# Nanobody variants against a Streptomycetaceae short-chain dehydrogenase

The target was a short-chain dehydrogenase from Streptomycetaceae, possibly a single domain of it.

Target sequence: MAGICADEPLTMLVNNAGVAHYMPLAELPADKARELVHVKVVAPTLLTRAAVAGMQERGEGKIVNVAGMIAFSGPADKSVMPRRAVYAGSLAHLVAMSQTLSAELADTGVQVQALCPGVVATEFHSRQGIDMSVVPRMSADDVVTAGLRGLELGEVVCAPGVEDTGLLDAVFRADLAAFGGQSPELASRYRAG

Starting nanobody (both chains numbered sequentially): QVQLQESGGGLVMTGGSLRLSCAVSGRSIDRLFMAWFRQAPGKEREFVSGMGRSGDITYSADSVKDRFTISRDKTKNTVYLQMNSLKPEDTAVYYCAAALNLRSSSRTEPESFKYWGQGTQVTVSS

Predicted structure:
């Protein structure tokens, strides 16, 4: 993948390979678990690594990592969401990597976006045989529109189906507050007595 | 080395209009996220109006969205704020702000912008 960026000025990289497995972890075959991690973690990492140096040198470039709102669904009750631990974790990796890299590339002119759609009609070729025809979903065209408009607006996490942008902003602020509020002292809830 | 210079402020009567200019040097405005902020005495700096990197999308605070219009002239590398139907509550120092990448997830927060002009005073009298 280094060849993608070495000889031609790459202006945009989109990491959007589609794979999903919705099943209990204990029942997920090892090759399907590897597939999820390779497609959603390893490949985007290596492609982004290959692209970013040239983009930084030129002061321009766009990296879009297509994750999904599943990244934020971890504690959702099993009555609402199927079991999806490896899939959700793989998408959460993309979000965290995109946010961290965006901050790393601040002041370079290179944009990094985690595009986080909900259920999208064209993502359904799961090997799990789930009938997605009955699931309400945003069109692929609208997801693309949101991603492109999000880049125009400078969005790092773009959530096309989430009207209240303050929801995720509040989560990310709380994450940073927890990180910055750490102490070398053991929190009192863990002390005897 | 992005540098911003505002101009066009002044005294105007309620109901009047002004156009502010922000001359940008050191980088093309095609490669910047640009916005206007304002700060009234004793108040926090607040978002007024902004534009996406290509200038195709603009957005404004609810309090001004029907009265203020952000625009740009690429050949002069300049961003404008057209202010119509001015009210006494619009009295403030107006700042032009720019960023290569927004530093926070919110494009309307001052902390998202690295580069700032010195400000231009707008005073709206009754």
């Amino acid at each position: 993948m280094a060849g993608i960026c070495a000889d031609e000025p790459l202006t945009m990289l989109v990491n959007n390979a589609g794979v999903a497995h919705y099943m209990p972890l204990a029942e997920l075959p090892a090759d399907k678990a590897r597939e999820l991690v390779h497609v959603k973690v390893v490949a985007p990492t290596l492609l982004t690594r290959a692209a970013v140096a040239g983009m930084q040198e030129r002061g321009e470039g766009k990296i879009v990592n297509v994750a999904g709102m599943i990244a934020f669904s971890g504690p959702a009750d099993k009555s609402v969401m199927p079991r999806r631990a490896v899939y959700a974790g793989s998408l959460a990796h993309l979000v965290a990597m995109s946010q961290t890299l965006s901050a790393e590339l601040a002041d370079t002119g290179v944009q990094v976006q985690a595009l986080c759609p909900g259920v999208v009609a064209t993502e359904f070729h799961s090997r799990q045989g789930i009938d997605m025809s009955v699931v309400p979903r945003m069109s692929a065209d609208d997801v693309v529109t949101a991603g492109l408009r999000g880049l125009e607006l400078g969005e790092v996490v773009c959530a096309p189906g989430v009207e209240d942008t303050g929801l995720l902003d509040a989560v990310f602020r709380a994450d940073l507050a927890a990180f910055g509020g750490q102490s070398p002292e053991l929190a009192s809830r863990y002390r005897a007595g | 080395q992005v540098q911003l210079q505002e101009s066009g402020g002044g005294l105007v009567m309620t109901g009047g209009s002004l156009r502010l200019s922000c001359a940008v040097s050191g980088r093309s405005i095609d490669r910047l996220f640009m916005a206007w902020f304002r700060q009234a005495p004793g108040k926090e700096r607040e978002f007024v109006s902004g534009m996406g990197r290509s200038g195709d999308i603009t957005y404004s605070a609810d309090s001004v969205k029907d009265r203020f219009t952000i625009s740009r002239d690429k050949t002069k590398n300049t961003v404008y704020l057209q202010m119509n139907s001015l009210k006494p509550e619009d009295t403030a120092v107006y700042y032009c702000a720019a960023a290569l990448n927004l530093r926070s997830s919110s494009r309307t927060e001052p902390e998202s912008f690295k580069y700032w002009g010195q400000g231009t005073q707008v005073t709206v009298s009754s």

All structures and outcomes here were computed rather than measured, with each effect resting on a model's assessment of the predicted interface.

## R31Q, N101K and R103K

With R31Q in CDR1 and N101K and R103K in CDR3, predicted binding was much weaker, and no reliable pose emerged. Binder N101 had hydrogen-bonded to the backbone of target V110, and binder R103 had paired with target D107, while R31 hardly reached the surface. Lysine kept the charge at 103 but may have been a poor replacement for the compact amide at 101.

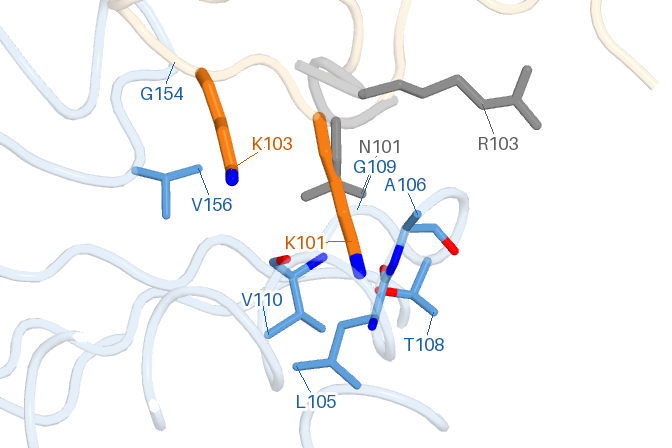
N101K and R103K overlaid on the earlier pose near target A106, G109 and V110, with old side chains gray, new ones orange and target residues blue. Each close-up shows one of several predicted models, with close polar atoms joined by dashes; the text counts only contacts that most of the models share.

## G55R, I57K and E109D

G55R and I57K in CDR2, together with E109D in CDR3, gave far weaker predicted binding and no dependable placement. The backbone of binder G55 had bonded to target E152, and binder I57 had rested on target R149, E152 and L153. Two long cations may have crowded this patch or been repelled by R149. Binder E109 had been peripheral.

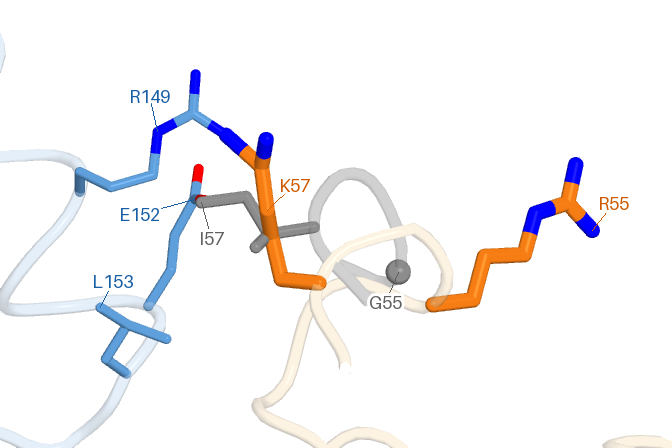
I57K and G55R beside target R149, E152 and L153.

## F33Y, I57S and K114R

Predicted binding for F33Y, I57S and K114R, one substitution in each CDR, was weaker. Binder Y33 kept the ring's packing on target L153 and G154 and added hydrogen bonds to target Q111 and the L151 backbone. R114 preserved the salt bridge to target D107. S57, however, retained only target L153 of the isoleucine's partners, and that lost packing may have outweighed the new bonds.

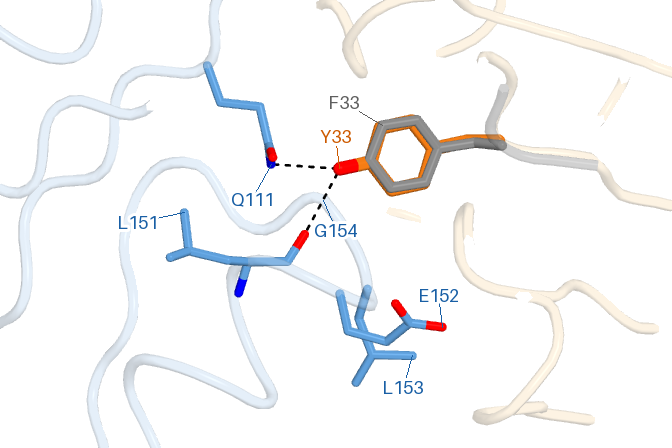
F33Y among target Q111, L151, L153 and G154.

## F33T, S54H and L100H

The variant carrying F33T, S54H and L100H had much weaker predicted binding and could not be docked with confidence. It removed the ring lying on target L153 and G154, the serine hydroxyl bonded to target E152, and the leucine against target D107. With all three CDRs altered, no single loss could be blamed.

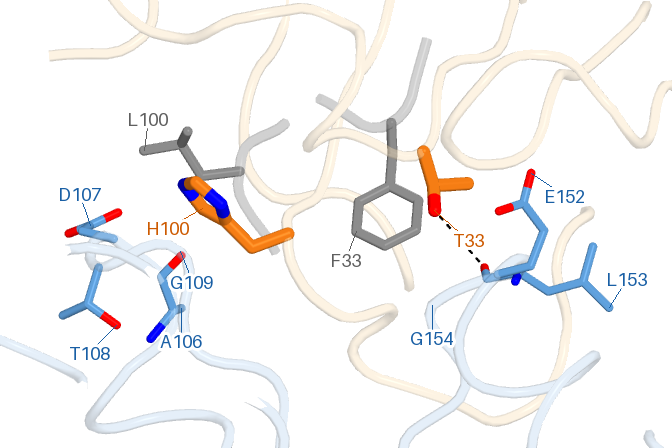
L100H and F33T near target D107, L153 and G154.

## S54D, Y59N and L102W

Combining S54D and Y59N in CDR2 with L102W in CDR3 made predicted binding far weaker, leaving the pose unresolved. Aspartate put a negative charge where serine had bonded to target E152, a likely repulsion. Asparagine removed the ring covering target L153, and tryptophan may have been too large for the spot over target G154.

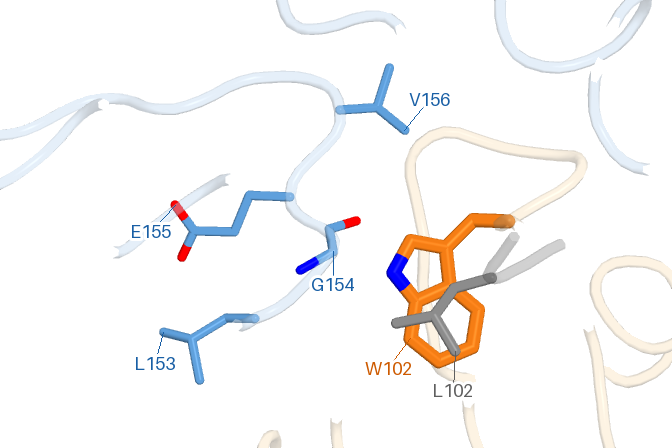
L102W next to target L153, G154 and E155.

## R27Y, G55S and R103E

For R27Y, G55S and R103E, predicted binding was again much weaker, without a trustworthy complex. Binder R27 had bonded to the backbone of target G59, and G55 had sat against target E152. The charge reversal at binder position 103 was a plausible culprit, since it turned an attraction to target D107 into an expected repulsion.

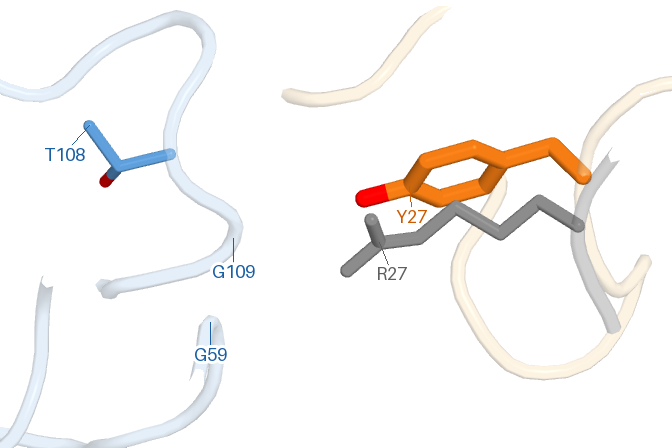
R27Y near target G59, T108 and G109.

## F33N, R53Y and N101Y

F33N, R53Y and N101Y led to weaker predicted binding and a shifted pose. Binder N33 gave up the packing on target L153 and G154. Y53 still held target E152 but lacked the arginine's links to target E60, G109 and Q111. Y101 traded the backbone bond with target V110 for a bond to target S102 and packing on Q111. Binder Y59 also left target L153, so reduced cover of that leucine probably contributed.

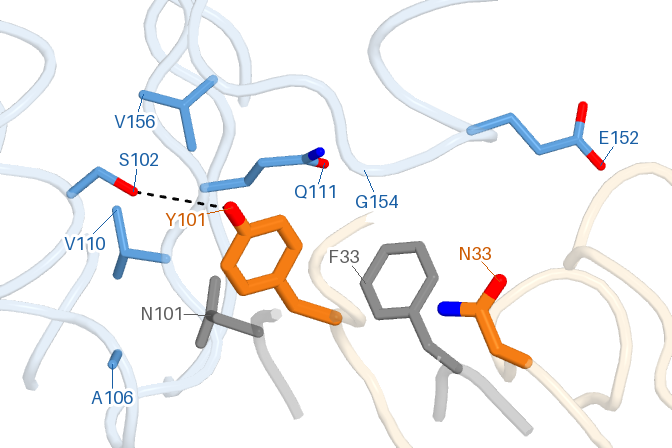
N101Y and F33N with target S102, V110, Q111 and E152.

## R31S, L102F and S105N

With R31S in CDR1 and L102F and S105N in CDR3, predicted binding was stronger, and this variant became the parent sequence. Binder F102 stayed on target G154 and gained a bond from its backbone to target S102. N105 exchanged the serine's bond to target D169 for bonds to the backbone of target V156 and V157, and lay against E155. An amide can both donate and accept hydrogen bonds, which would suit this exposed loop backbone. S31 made no lasting contact, and binder R27 and R53 lost their links to target G59, E60 and G109. The gain plausibly came from CDR3, although no substitution was tested alone.

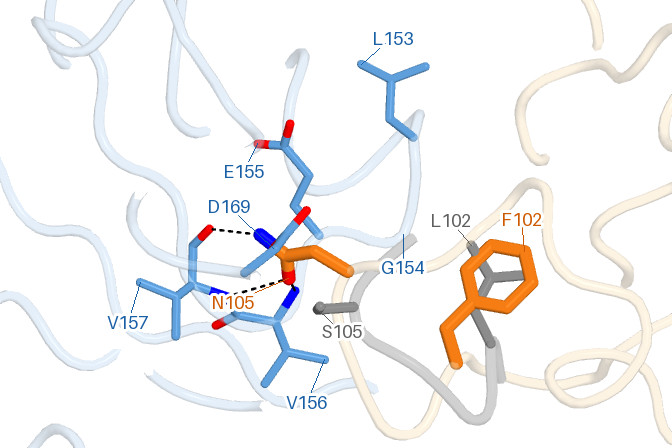
L102F and S105N along target G154, E155, V156 and V157.

## D56L, S106L and P110A

D56L in CDR2, with S106L and P110A in CDR3, left predicted binding about the same. L56 removed a negative charge near target E152, packed against that residue and bonded to it through the backbone. Binder L106 settled on target D169 and R173, which the serine had at most grazed. Neither residue at binder position 110 held a steady contact. The contacts did not clearly explain why no benefit followed, and the parent sequence was kept.

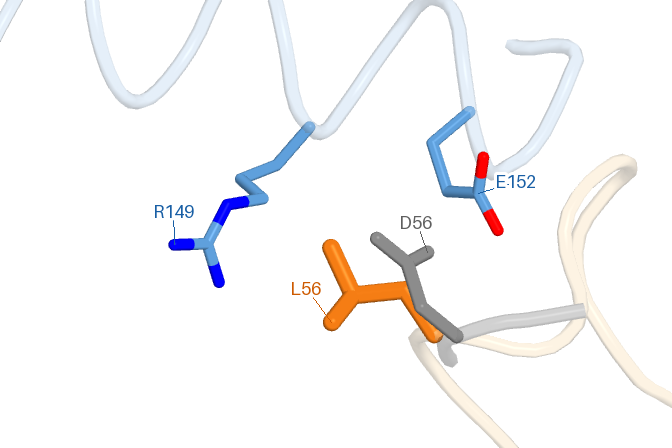
D56L beside target R149 and E152.

## R53T, I57Y and S106N

Predicted binding became weaker with R53T, I57Y and S106N. T53 kept the main-chain pairing with target E152, but the other backbone bonds to it from binder positions 53, 54 and 55 disappeared. Y57 bonded to target R149 while losing its packing on E152, and binder N106 found no stable partner. CDR2 appeared to have loosened its hold on the glutamate.

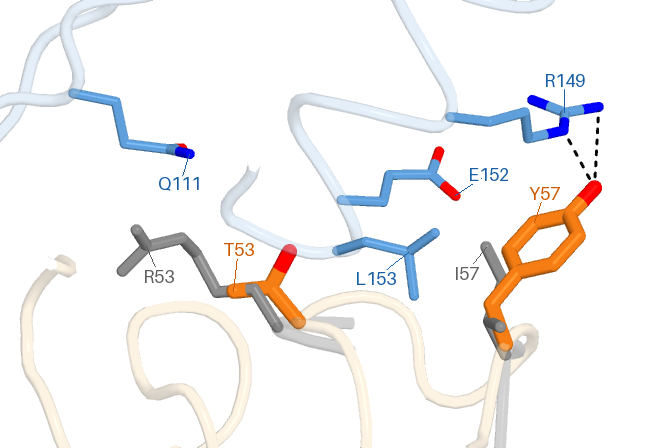
I57Y and R53T near target Q111, R149, E152 and L153.

## G52F, L100I and F102N

G52F in CDR2, with L100I and F102N in CDR3, produced far weaker predicted binding and no credible pose. A ring replaced a glycine at the start of the loop gripping target E152, where there may have been little room. The variant also changed the branching against target D107 and removed the hydrophobic cover of target G154.

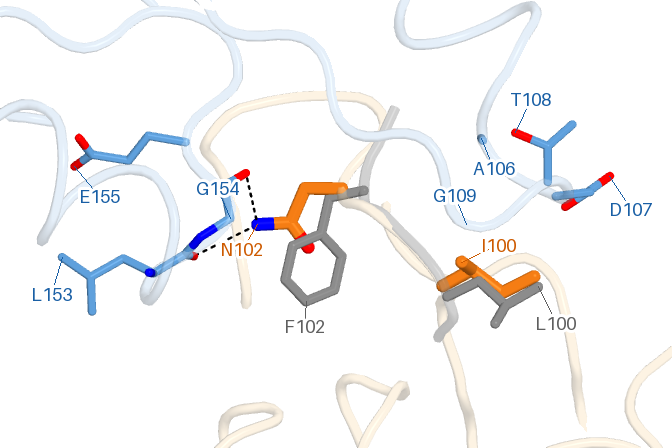
F102N and L100I near target D107 and G154.

## D56L, S106L and S112Q

D56L and S106L, this time with S112Q in CDR3, gave stronger predicted binding and a new parent sequence. Binder L106 now packed on target F172 as well as D169 and R173, a reasonable home for leucine between an aromatic ring and the aliphatic parts of charged side chains. Binder S104 also reached F172, and R53 bonded to target Q111. L56 only brushed target E152 but removed the like-charge pairing.

This variant differed from the earlier one with both leucines only in keeping P110 and carrying Q112. Neither binder position contacted the target steadily, so any effect was presumably indirect, perhaps through loop shape.

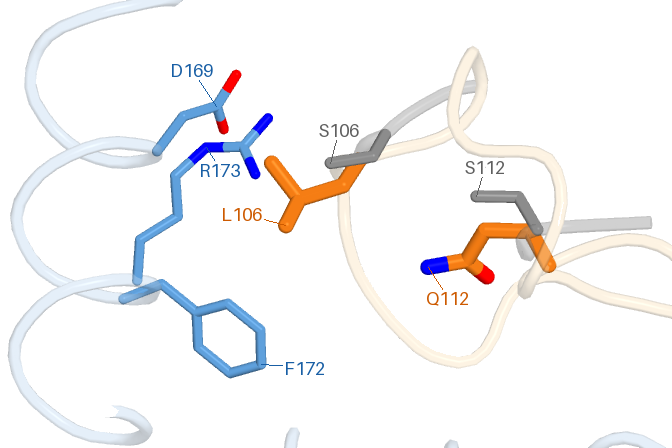
S106L and S112Q, shown with target D169, F172 and R173.

## R53S, F102A and R107K

With R53S, F102A and R107K, predicted binding was much weaker and the placement uncertain. Serine removed the long side chain reaching target Q111, and alanine would have left target G154 largely uncovered. Lysine kept the charge facing target E155 but may not have matched arginine's packing on target L153.

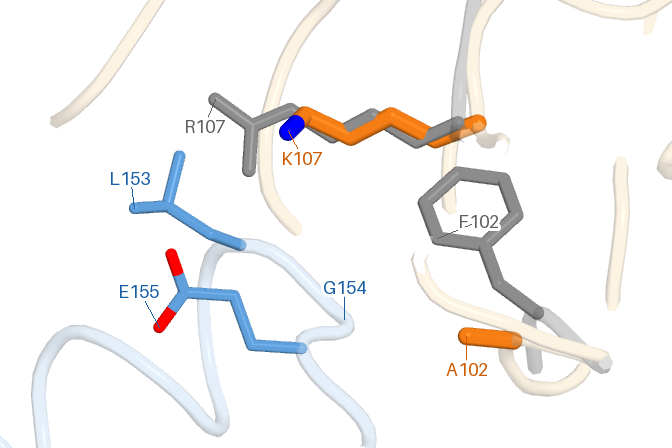
F102A and R107K by target L153, G154 and E155.

## L56I, R103L and K114S

The combination of L56I, R103L and K114S showed far weaker predicted binding, though a pose remained. I56 was as marginal as the leucine. Binder L103 still touched target A103 but lost the bond to its backbone and the packing on target A106, while S114 no longer reached target D107. Losing two positive charges near that aspartate probably hurt, and the backbone bond from binder F102 to target S102 also went.

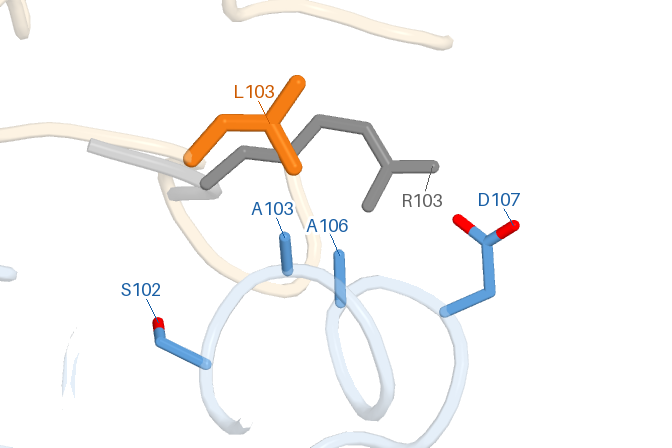
R103L against target S102, A103, A106 and D107.

## I57S, L106N and K114R

I57S, L106N and K114R yielded weaker predicted binding. Binder S57 and N106 exchanged broad packing for hydrogen bonds to target R149 and R173, respectively, and R114 formed a salt bridge with target D107. Binder Y59 and S104 slipped off target L153 and F172. The new polar contacts apparently did not repay the lost packing.

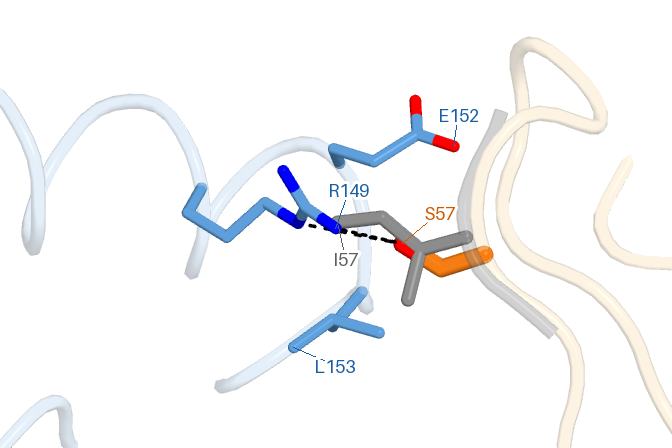
I57S near target R149, E152 and L153.

## F33D, R53Y and L106T

For F33D, R53Y and L106T, predicted binding was far weaker, with no convincing complex. Aspartate brought a charge to the nonpolar contact on target L153, close to acidic E152. Tyrosine replaced the arginine bonded to target Q111, and threonine offered less surface to target F172.

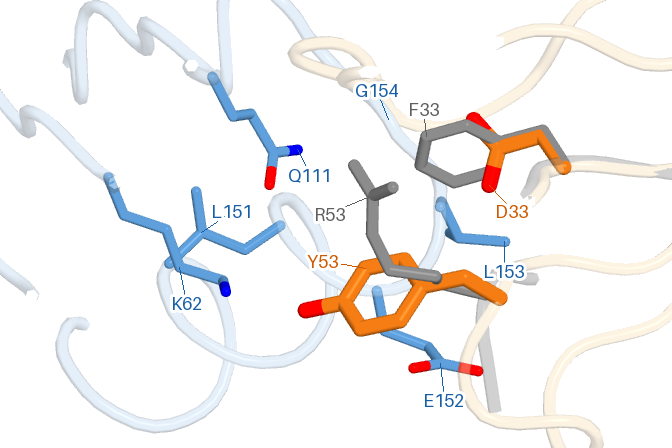
R53Y and F33D overlaid on the earlier pose near target Q111, E152, L153 and G154.

## The resulting design and the target's preferences

The best design carried R31S, D56L, L102F, S105N, S106L and S112Q. Its predicted binding was much stronger than that of the starting nanobody, although the modelled interface was only moderately confident.

Final sequence: QVQLQESGGGLVMTGGSLRLSCAVSGRSIDSLFMAWFRQAPGKEREFVSGMGRSGLITYSADSVKDRFTISRDKTKNTVYLQMNSLKPEDTAVYYCAAALNFRSNLRTEPEQFKYWGQGTQVTVSS

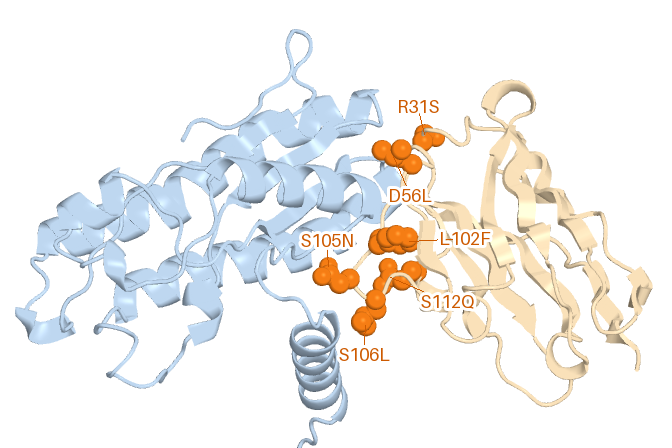
The whole final complex, with the target pale blue, the binder pale orange and side chains that differ from the start as orange spheres.

Because substitutions always came in groups, preferences at single positions remained inferences. The predictions favored hydrophobic cover of target L153 and G154 by binder F33, I57, Y59 and F102, and a leucine at binder position 106 against target F172. They also favored a CDR2 that held target E152, with R53 followed by small residues at 54 and 55, and no acid at 56.

In CDR3, the favored arrangement placed the binder's amides N101 and N105 on the target backbone at V110 and at V156 and V157. Binder L100, R103 and K114 lined the helix ending at target D107, while binder R107 and E109 paired with target E155 and R173.

The predictions argued against acids facing target E152 or D107, bulky residues at binder positions 52, 54 and 55, and small or polar replacements for the hydrophobic side chains, even when those added a hydrogen bond.